# Mutating a nanobody against a bacterial helicase

The target is a bacterial DEAD/DEAH box helicase family protein, possibly a single domain of it.

Target sequence: VLGAAARCQFCIEMETGTGKTYVYTKTIFELNRKYGFTKFVIVVPSVAIREGVYKSFEITKEHFGLQYDNVPCRYFIYNSAKLSDVRQFATSSNIEVMIINIDAFKKAENIINQAQDRLGGETAMGFIQNTHPIVIIDEPQSVDNTPKAKEAIATLNPLCVLRYSATHRE

Starting nanobody, numbered sequentially: QVQLVEYGGGSVQAGGYLRLSCVASGSISRFLIVGWYRQAPGKERELVASIFDNGNTNYADSVKGRFTISRDNAKNTVYLQMNSLKPEDTAVYYCAALSVEGDVEDYWGQGTQVTVSS

The predicted pose of the binder on its target:
């Protein structure tokens, strides 16, 4: 059943001009180009990593645009004050990449899990769940290392879960 | 490096069945997704079915209910069971896999011919 995904073990080597974020950004475009997937959720453990991921998308935007024929790709940081981004995530036909801290959705009282009049009585989580997104976990040892965090990841209703951790060459 | 080889192609009458195998020279557990594509003469290559490492599958509308993709990690093989074959299924069938371990790499087999006669 969906939700609990088999682990994909990934060792990402930090080389000049390349990095973990570059690799999973390329994976997003490859999955779109070859298999047609459009809904991606990047789960991060901290604000610093969240902002770094967003900046990496900004920095590499022209590069991947040239490589993938300027296919439309929207990337955004989840903000509980701007749930219209989640509605667009769910309804757009473009590549949609949501960047979100694990802490923003692992508790029932988080706004993402609450019914909203401005969403027609639905939850933002419900919109995400219905897309069956491909979930990318950045620094999984810090993100889904507890049963509660693993349950929260499963709640996103992912089609699959990609786990990216940094390793260094010795 | 990993090589993919397709087996099981051939000729069959409409309504028949075939089972294609995609055998990898190494472990398929390292592939994020494996897909079967097909290319009919004069047409673009199209995705037929795909399977993620966790077993989740996806199918083109034209084959839903007739084709089943599956994987056997112990045998490093991905299968495409093709039932209720139609002449429109005639094509060269290709196995392809995406690895994201290390760098992002795309692997393709050489293809196997499937011919469905009316």
């Amino acid at each position: 059943v969906l939700g609990a995904a088999a682990r994909c073990q990934f060792c990402i080597e930090m080389e000049t001009g390349t990095g973990k974020t570059y690799v999973y950004t390329k994976t997003i475009f490859e999955l779109n180009r070859k298999y047609g997937f459009t809904k991606f959720v990047i789960v991060v453990p901290s604000v610093a990593i969240r902002e770094g991921v967003y900046k990496s998308f900004e920095i590499t935007k022209e590069h991947f645009g040239l490589q993938y024929d300027n296919v439309p790709c929207r990337y955004f940081i989840y903000n509980s004050a701007k749930l219209s981004d989640v509605r667009q995530f769910a309804t757009s036909s473009n590549i949609e990449v949501m960047i979100i801290n694990i802490d923003a959705f692992k508790k029932a009282e988080n706004i993402i899990n609450q019914a909203q009049d401005r969403l027609g009585g639905e939850t933002a989580m419900g919109f995400i769940q219905n897309t069956h997104p491909i979930v990318i976990i950045d620094e999984p040892q810090s993100v889904d290392n507890t049963p509660k965090a693993k349950e929260a990841i499963a709640t996103l209703n992912p089609l699959c879960v990609l786990r990216y951790s940094a390793t260094h060459r010795e | 490096q990993v090589q993919l080889v397709e087996y099981g192609g051939g000729s069959v009458q409409a309504g028949g069945y075939l089972r294609l195998s995609c055998v990898a020279s190494g472990s398929i557990s390292r592939f994020l997704i494996v897909g079967w594509y097909r290319q009919a003469p004069g047409k673009e290559r199209e995705l037929v079915a795909s399977i993620f490492d966790n077993g989740n599958t996806n199918y083109a509308d034209s084959v839903k209910g007739r084709f089943t993709i599956s994987r056997d990690n112990a045998k490093n093989t991905v299968y495409l069971q093709m039932n209720s074959l139609k002449p429109e299924d005639t094509a060269v069938y290709y196995c392809a896999a995406l690895s994201v371990e290390g760098d992002v790499e795309d692997y393709w087999g050489q293809g196997t011919q499937v011919t469905v006669s009316s």

Every structure and binding effect here is a computer prediction, not a measurement.

## Variant 1

The nanobody gets isoleucine in place of Asn54, aspartate in place of Asn56 and phenylalanine in place of Gly102. Both CDR2 asparagines hydrogen-bond to the backbone of target Leu159, while Gly102 in CDR3 grazes target Val23.

Computationally, this variant binds far less favorably than the running best, the starting design. No reliable pose emerges. Isoleucine's side chain cannot hydrogen-bond, which may matter, but the three effects are inseparable.

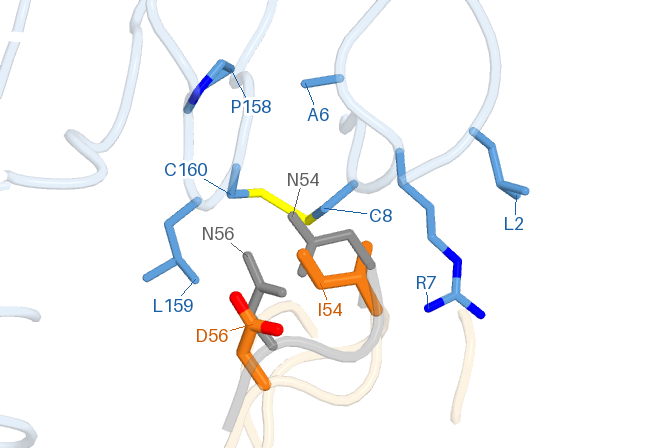
Isoleucine 54 and aspartate 56 near target Cys8 and Leu159, with old side chains gray, new ones orange and target residues blue. These views use one predicted model apiece and draw its polar contacts as dashes; some don't hold up in repeat predictions, and the text doesn't count them.

## Variant 2

Tyrosine goes in place of Ile33, leucine in place of Asn54 and arginine in place of Gly102. Ile33, in CDR1, rests against target Tyr35 and Phe37.

The predicted outcome for target engagement is a large loss, with no dependable pose. Both added bulk and the missing Asn54 hydrogen bond are plausible causes.

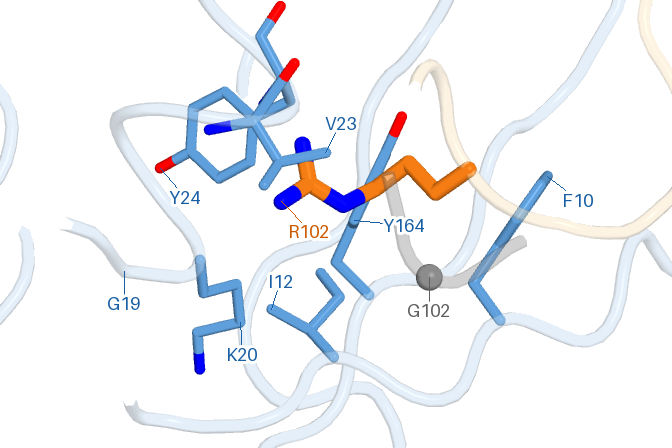
Arginine 102 near target Val23 and Tyr24, with the variant overlaid on the earlier pose.

## Variant 3

This variant has tyrosine in place of Phe52, leucine in place of Asn54 and leucine in place of Asp106. Phe52, in CDR2, contacts target Phe37, Leu159 and Cys160. Asp106, in CDR3, forms a salt bridge with target Lys34 but sits near the like-charged Glu30.

Under these mutations, predicted affinity drops sharply and the pose is uncertain. Any relief from charge repulsion may be outweighed by losing two polar partnerships and bringing a hydroxyl into a greasy patch.

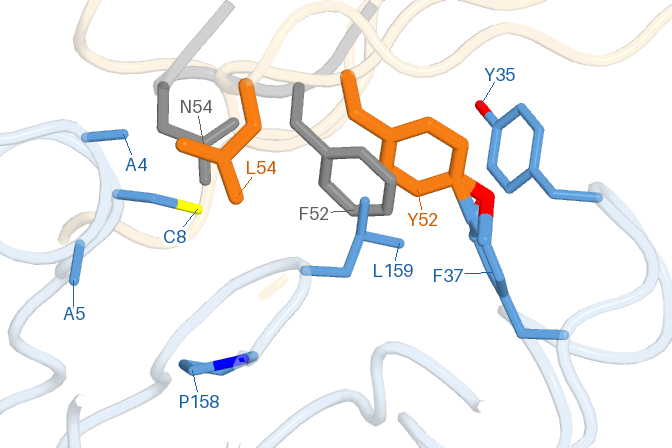
Tyrosine 52 and leucine 54 near target Cys8, Phe37 and Leu159.

## Variant 4

Next come glutamate in place of Asp53, methionine in place of Asn54 and tryptophan in place of Val104. Asp53 has no consistent target contact, while Val104 lies against target Lys26 and Glu30.

In the model, this binder compares very poorly with the running best and finds no convincing pose. Asn54 is again missing, although tryptophan might also crowd the target helix.

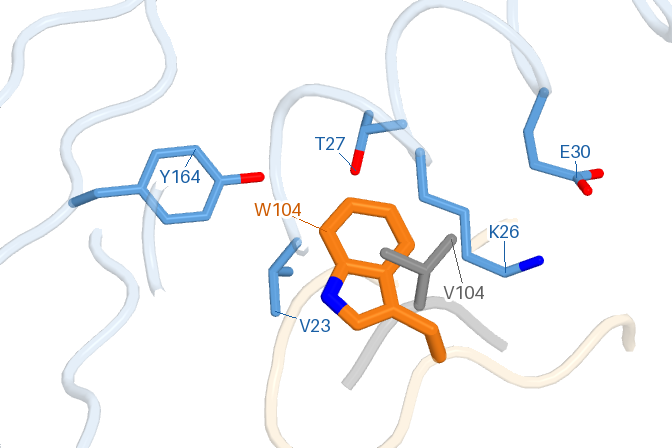
Tryptophan 104 beside target Lys26, Thr27 and Glu30.

## Variant 5

The mutations are glutamate in place of Ser50, leucine in place of Val100 and aspartate in place of Gly102. Ser50 touches target Tyr35, and Val100 meets target Phe10 and Thr27.

The computed result is a heavy loss of engagement, leaving no trustworthy pose. New charges beside nonpolar surfaces could be costly, as could the larger residue at 100.

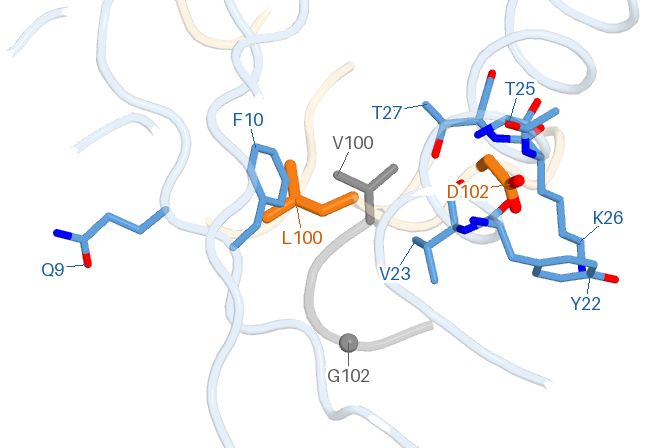
Leucine 100 and aspartate 102 near target Phe10, Val23 and Thr27, superimposed on the earlier pose.

## Variant 6

The only mutation is leucine in place of Ile33, the residue against target Tyr35 and Phe37.

Predicted affinity falls steeply, and the model cannot place the binder reliably. The two residues are isomers, so shape probably matters: isoleucine branches at the beta carbon, next to the backbone, and leucine farther out.

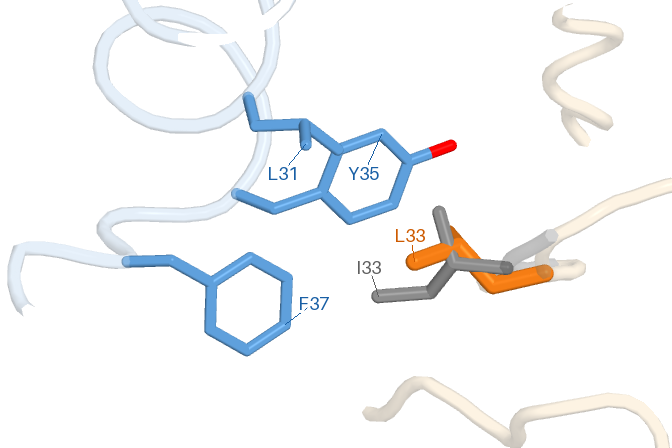
Leucine 33 near target Leu31, Tyr35 and Phe37.

## Variant 7

Here we have alanine in place of Gly35, glutamine in place of Asn54 and valine in place of Leu98. The nanobody's Gly35 brushes the target's Tyr35, and Leu98, in CDR3, leans on target Glu30 and Leu31.

Computationally, binding is much poorer than for the running best, without a credible pose. Glutamine keeps the amide but may misplace it, and valine may fall short of the helix.

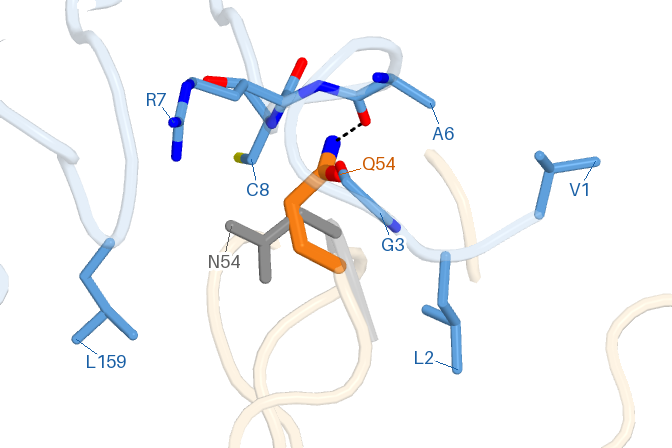
Glutamine 54 near target Arg7, Cys8 and Leu159.

## Variant 8

This variant puts leucine in place of Glu101, a CDR3 residue that only skims target Phe10.

The predicted effect on engagement is a large loss, with the pose unresolved. So faint a contact does not explain the result.

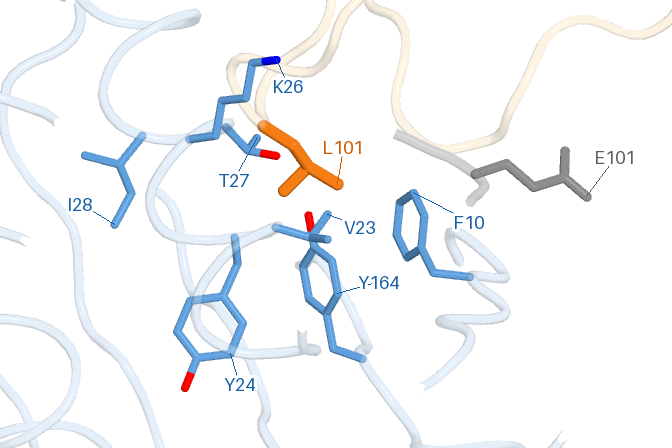
Leucine 101 near target Phe10 and Thr27, with the variant laid over the earlier pose.

## Variant 9

Methionine goes in place of Val100, which contacts target Phe10 and Thr27.

Under this mutation, modelled affinity goes down, though less drastically. Methionine keeps those neighbors and also reaches target Ile12 and Tyr164. Wider contact is no guarantee of a better fit, and a compact side chain may suit this spot better.

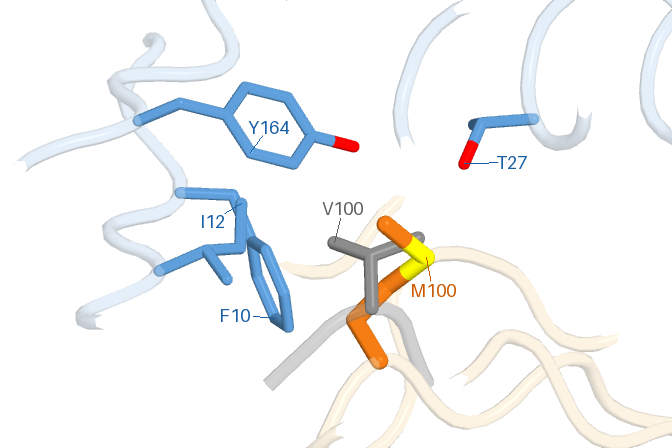
Methionine 100 among target Phe10, Ile12, Thr27 and Tyr164.

## Variant 10

The binder takes isoleucine in place of Ser50, tryptophan in place of Phe52 and valine in place of Ala96. Ser50 touches target Tyr35, Ala96 barely reaches it, and Phe52 sits against target Phe37, Leu159 and Cys160.

Its computed binding is far less favorable than that of the running best. Isoleucine adds target Phe37, and tryptophan adds target Leu31 and Ile134. However, the nanobody's Ile33, Tyr37 and Leu98 lose their packing against target Phe37, Tyr35 and Glu30, respectively. The extra bulk seems to displace its neighbors.

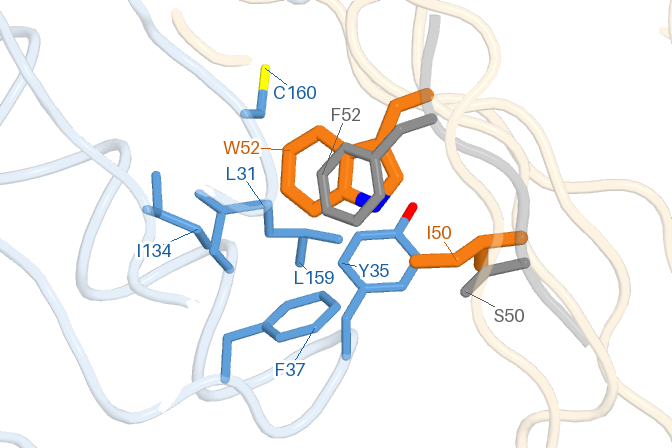
Tryptophan 52 and isoleucine 50 near target Leu31, Tyr35, Phe37 and Ile134.

## Variant 11

Now we have valine in place of Ile33, isoleucine in place of Asn56 and methionine in place of Leu98. The old residues contact target Tyr35 and Phe37, target Leu159, and target Glu30 and Leu31, respectively.

The predicted outcome is an improvement, and this becomes the running best. Val33 keeps its beta branch and target Tyr35 but releases Phe37. Ile56 gives up the hydrogen bond yet still lies against target Leu159. Met98 extends its reach to target Lys34 and Tyr35, perhaps because a flexible chain can follow the helix.

Elsewhere, the nanobody's Leu32 gains target Cys160, and Val104 takes over target Thr27 from Val100. No single mutation can claim the credit.

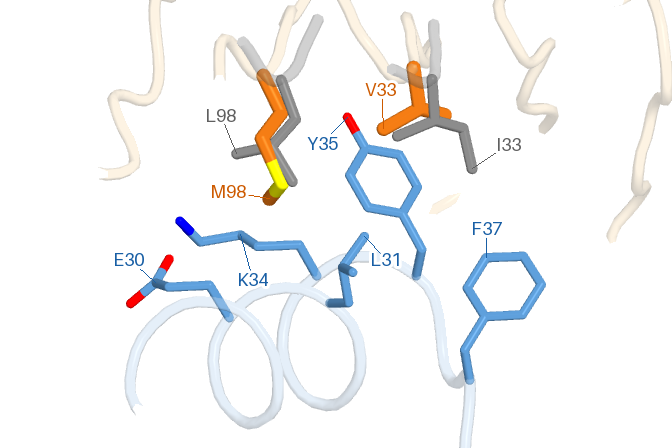
Methionine 98 and valine 33 beside target Glu30, Leu31, Lys34 and Tyr35.

## Variant 12

The new running best receives isoleucine in place of Leu32, glutamate in place of Ser50 and glutamate in place of Asp103. Leu32 nestles among target Phe10, Leu31, Cys160 and Leu162. Ser50 adjoins target Tyr35, and Asp103 forms a salt bridge with target Lys26.

Predicted affinity plunges, and no firm pose remains. Glutamate at 50 also appears in variant 5, making it a suspect, but reshaping the well-enclosed Leu32 could hurt too.

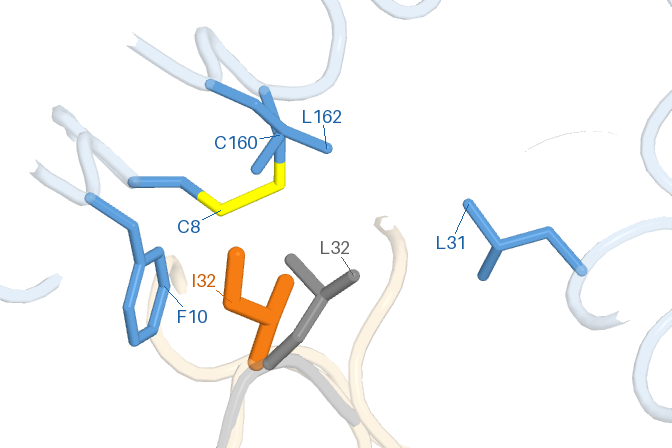
Isoleucine 32 near target Phe10, Leu31, Cys160 and Leu162, overlaid on the earlier pose.

## Variant 13

This variant has leucine in place of Phe52, whose ring contacts target Phe37, Leu159 and Cys160.

Computationally, it binds more favorably than the running best and replaces it. Leucine keeps the same partners, and the neighboring Asp53 now reaches target Cys8. A smaller hydrophobic residue may let CDR2 settle closer, consistent with the poor showing of variants carrying tyrosine or tryptophan here.

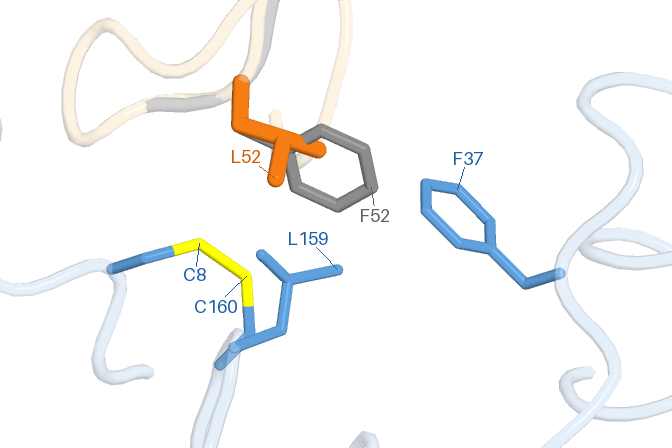
Leucine 52 with target Cys8, Phe37, Leu159 and Cys160.

## Variant 14

Tryptophan goes in place of Asp53, which now rests against target Cys8 and Phe10.

The modelled outcome is a major loss of engagement, with no reliable pose. The large ring probably lacks room, or the loop may depend on aspartate for its shape.

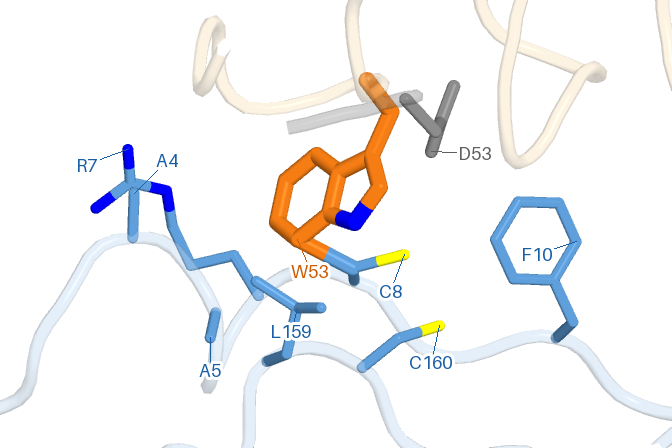
Tryptophan 53 near target Arg7, Cys8 and Phe10.

## Variant 15

The mutation is glycine in place of Asp103, the salt-bridge partner of target Lys26.

Predicted affinity holds about steady, so the running best keeps its aspartate. Glycine just grazes target Ile12 and Val23, while the nanobody's Glu101 gains contact with target Phe10. The salt bridge may contribute little, or the new contact may compensate.

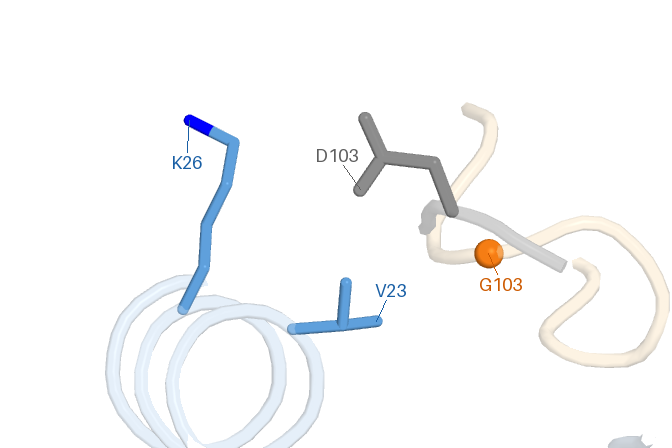
Glycine 103 near target Val23 and Lys26.

## What the predictions favor

The best design is variant 13, carrying Val33, Leu52, Ile56 and Met98. It is predicted to bind far better than the start, with a confidently modelled interface.

Final sequence: QVQLVEYGGGSVQAGGYLRLSCVASGSISRFLVVGWYRQAPGKERELVASILDNGITNYADSVKGRFTISRDNAKNTVYLQMNSLKPEDTAVYYCAAMSVEGDVEDYWGQGTQVTVSS

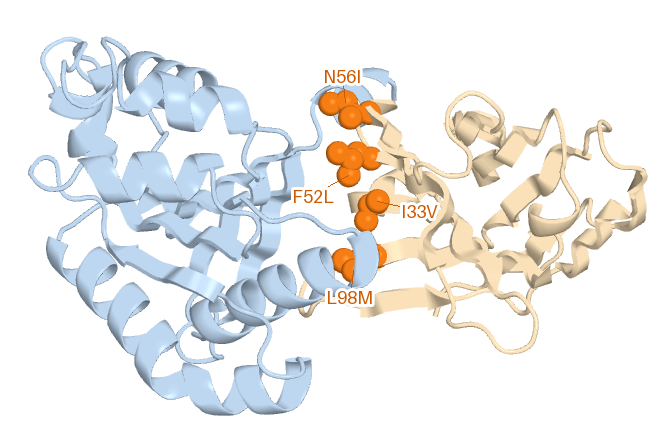
The final complex, with the target pale blue, the nanobody pale orange and side chains that differ from the start as orange spheres.

The predictions favor moderately sized hydrophobic residues at the center. The nanobody's Leu32 covers target Phe10, Leu31 and Cys160, while Leu52 and Ile56 meet target Leu159. Target Tyr35 is surrounded by beta-branched Val33, small Ser50, flexible Met98 and the framework's Tyr37 and Leu47. Compact valines at 100 and 104 cover target Phe10 and the helix around Thr27.

Among polar contacts, the nanobody's Asn54 hydrogen-bonds to the target's Leu159 backbone. Every variant replacing it fares badly, though none changes it alone. The nanobody's Tyr37 and Asp106 hold target Lys34 through its backbone and charge, respectively, whereas the salt bridge from Asp103 looks dispensable.

The clearest things to avoid in the binder are leucine at 33 or 101, tryptophan at 53 and methionine at 100. Combined mutations also argue, less firmly, against enlarging positions 50, 52 and 102. In these models, the target rewards a close fit over added bulk.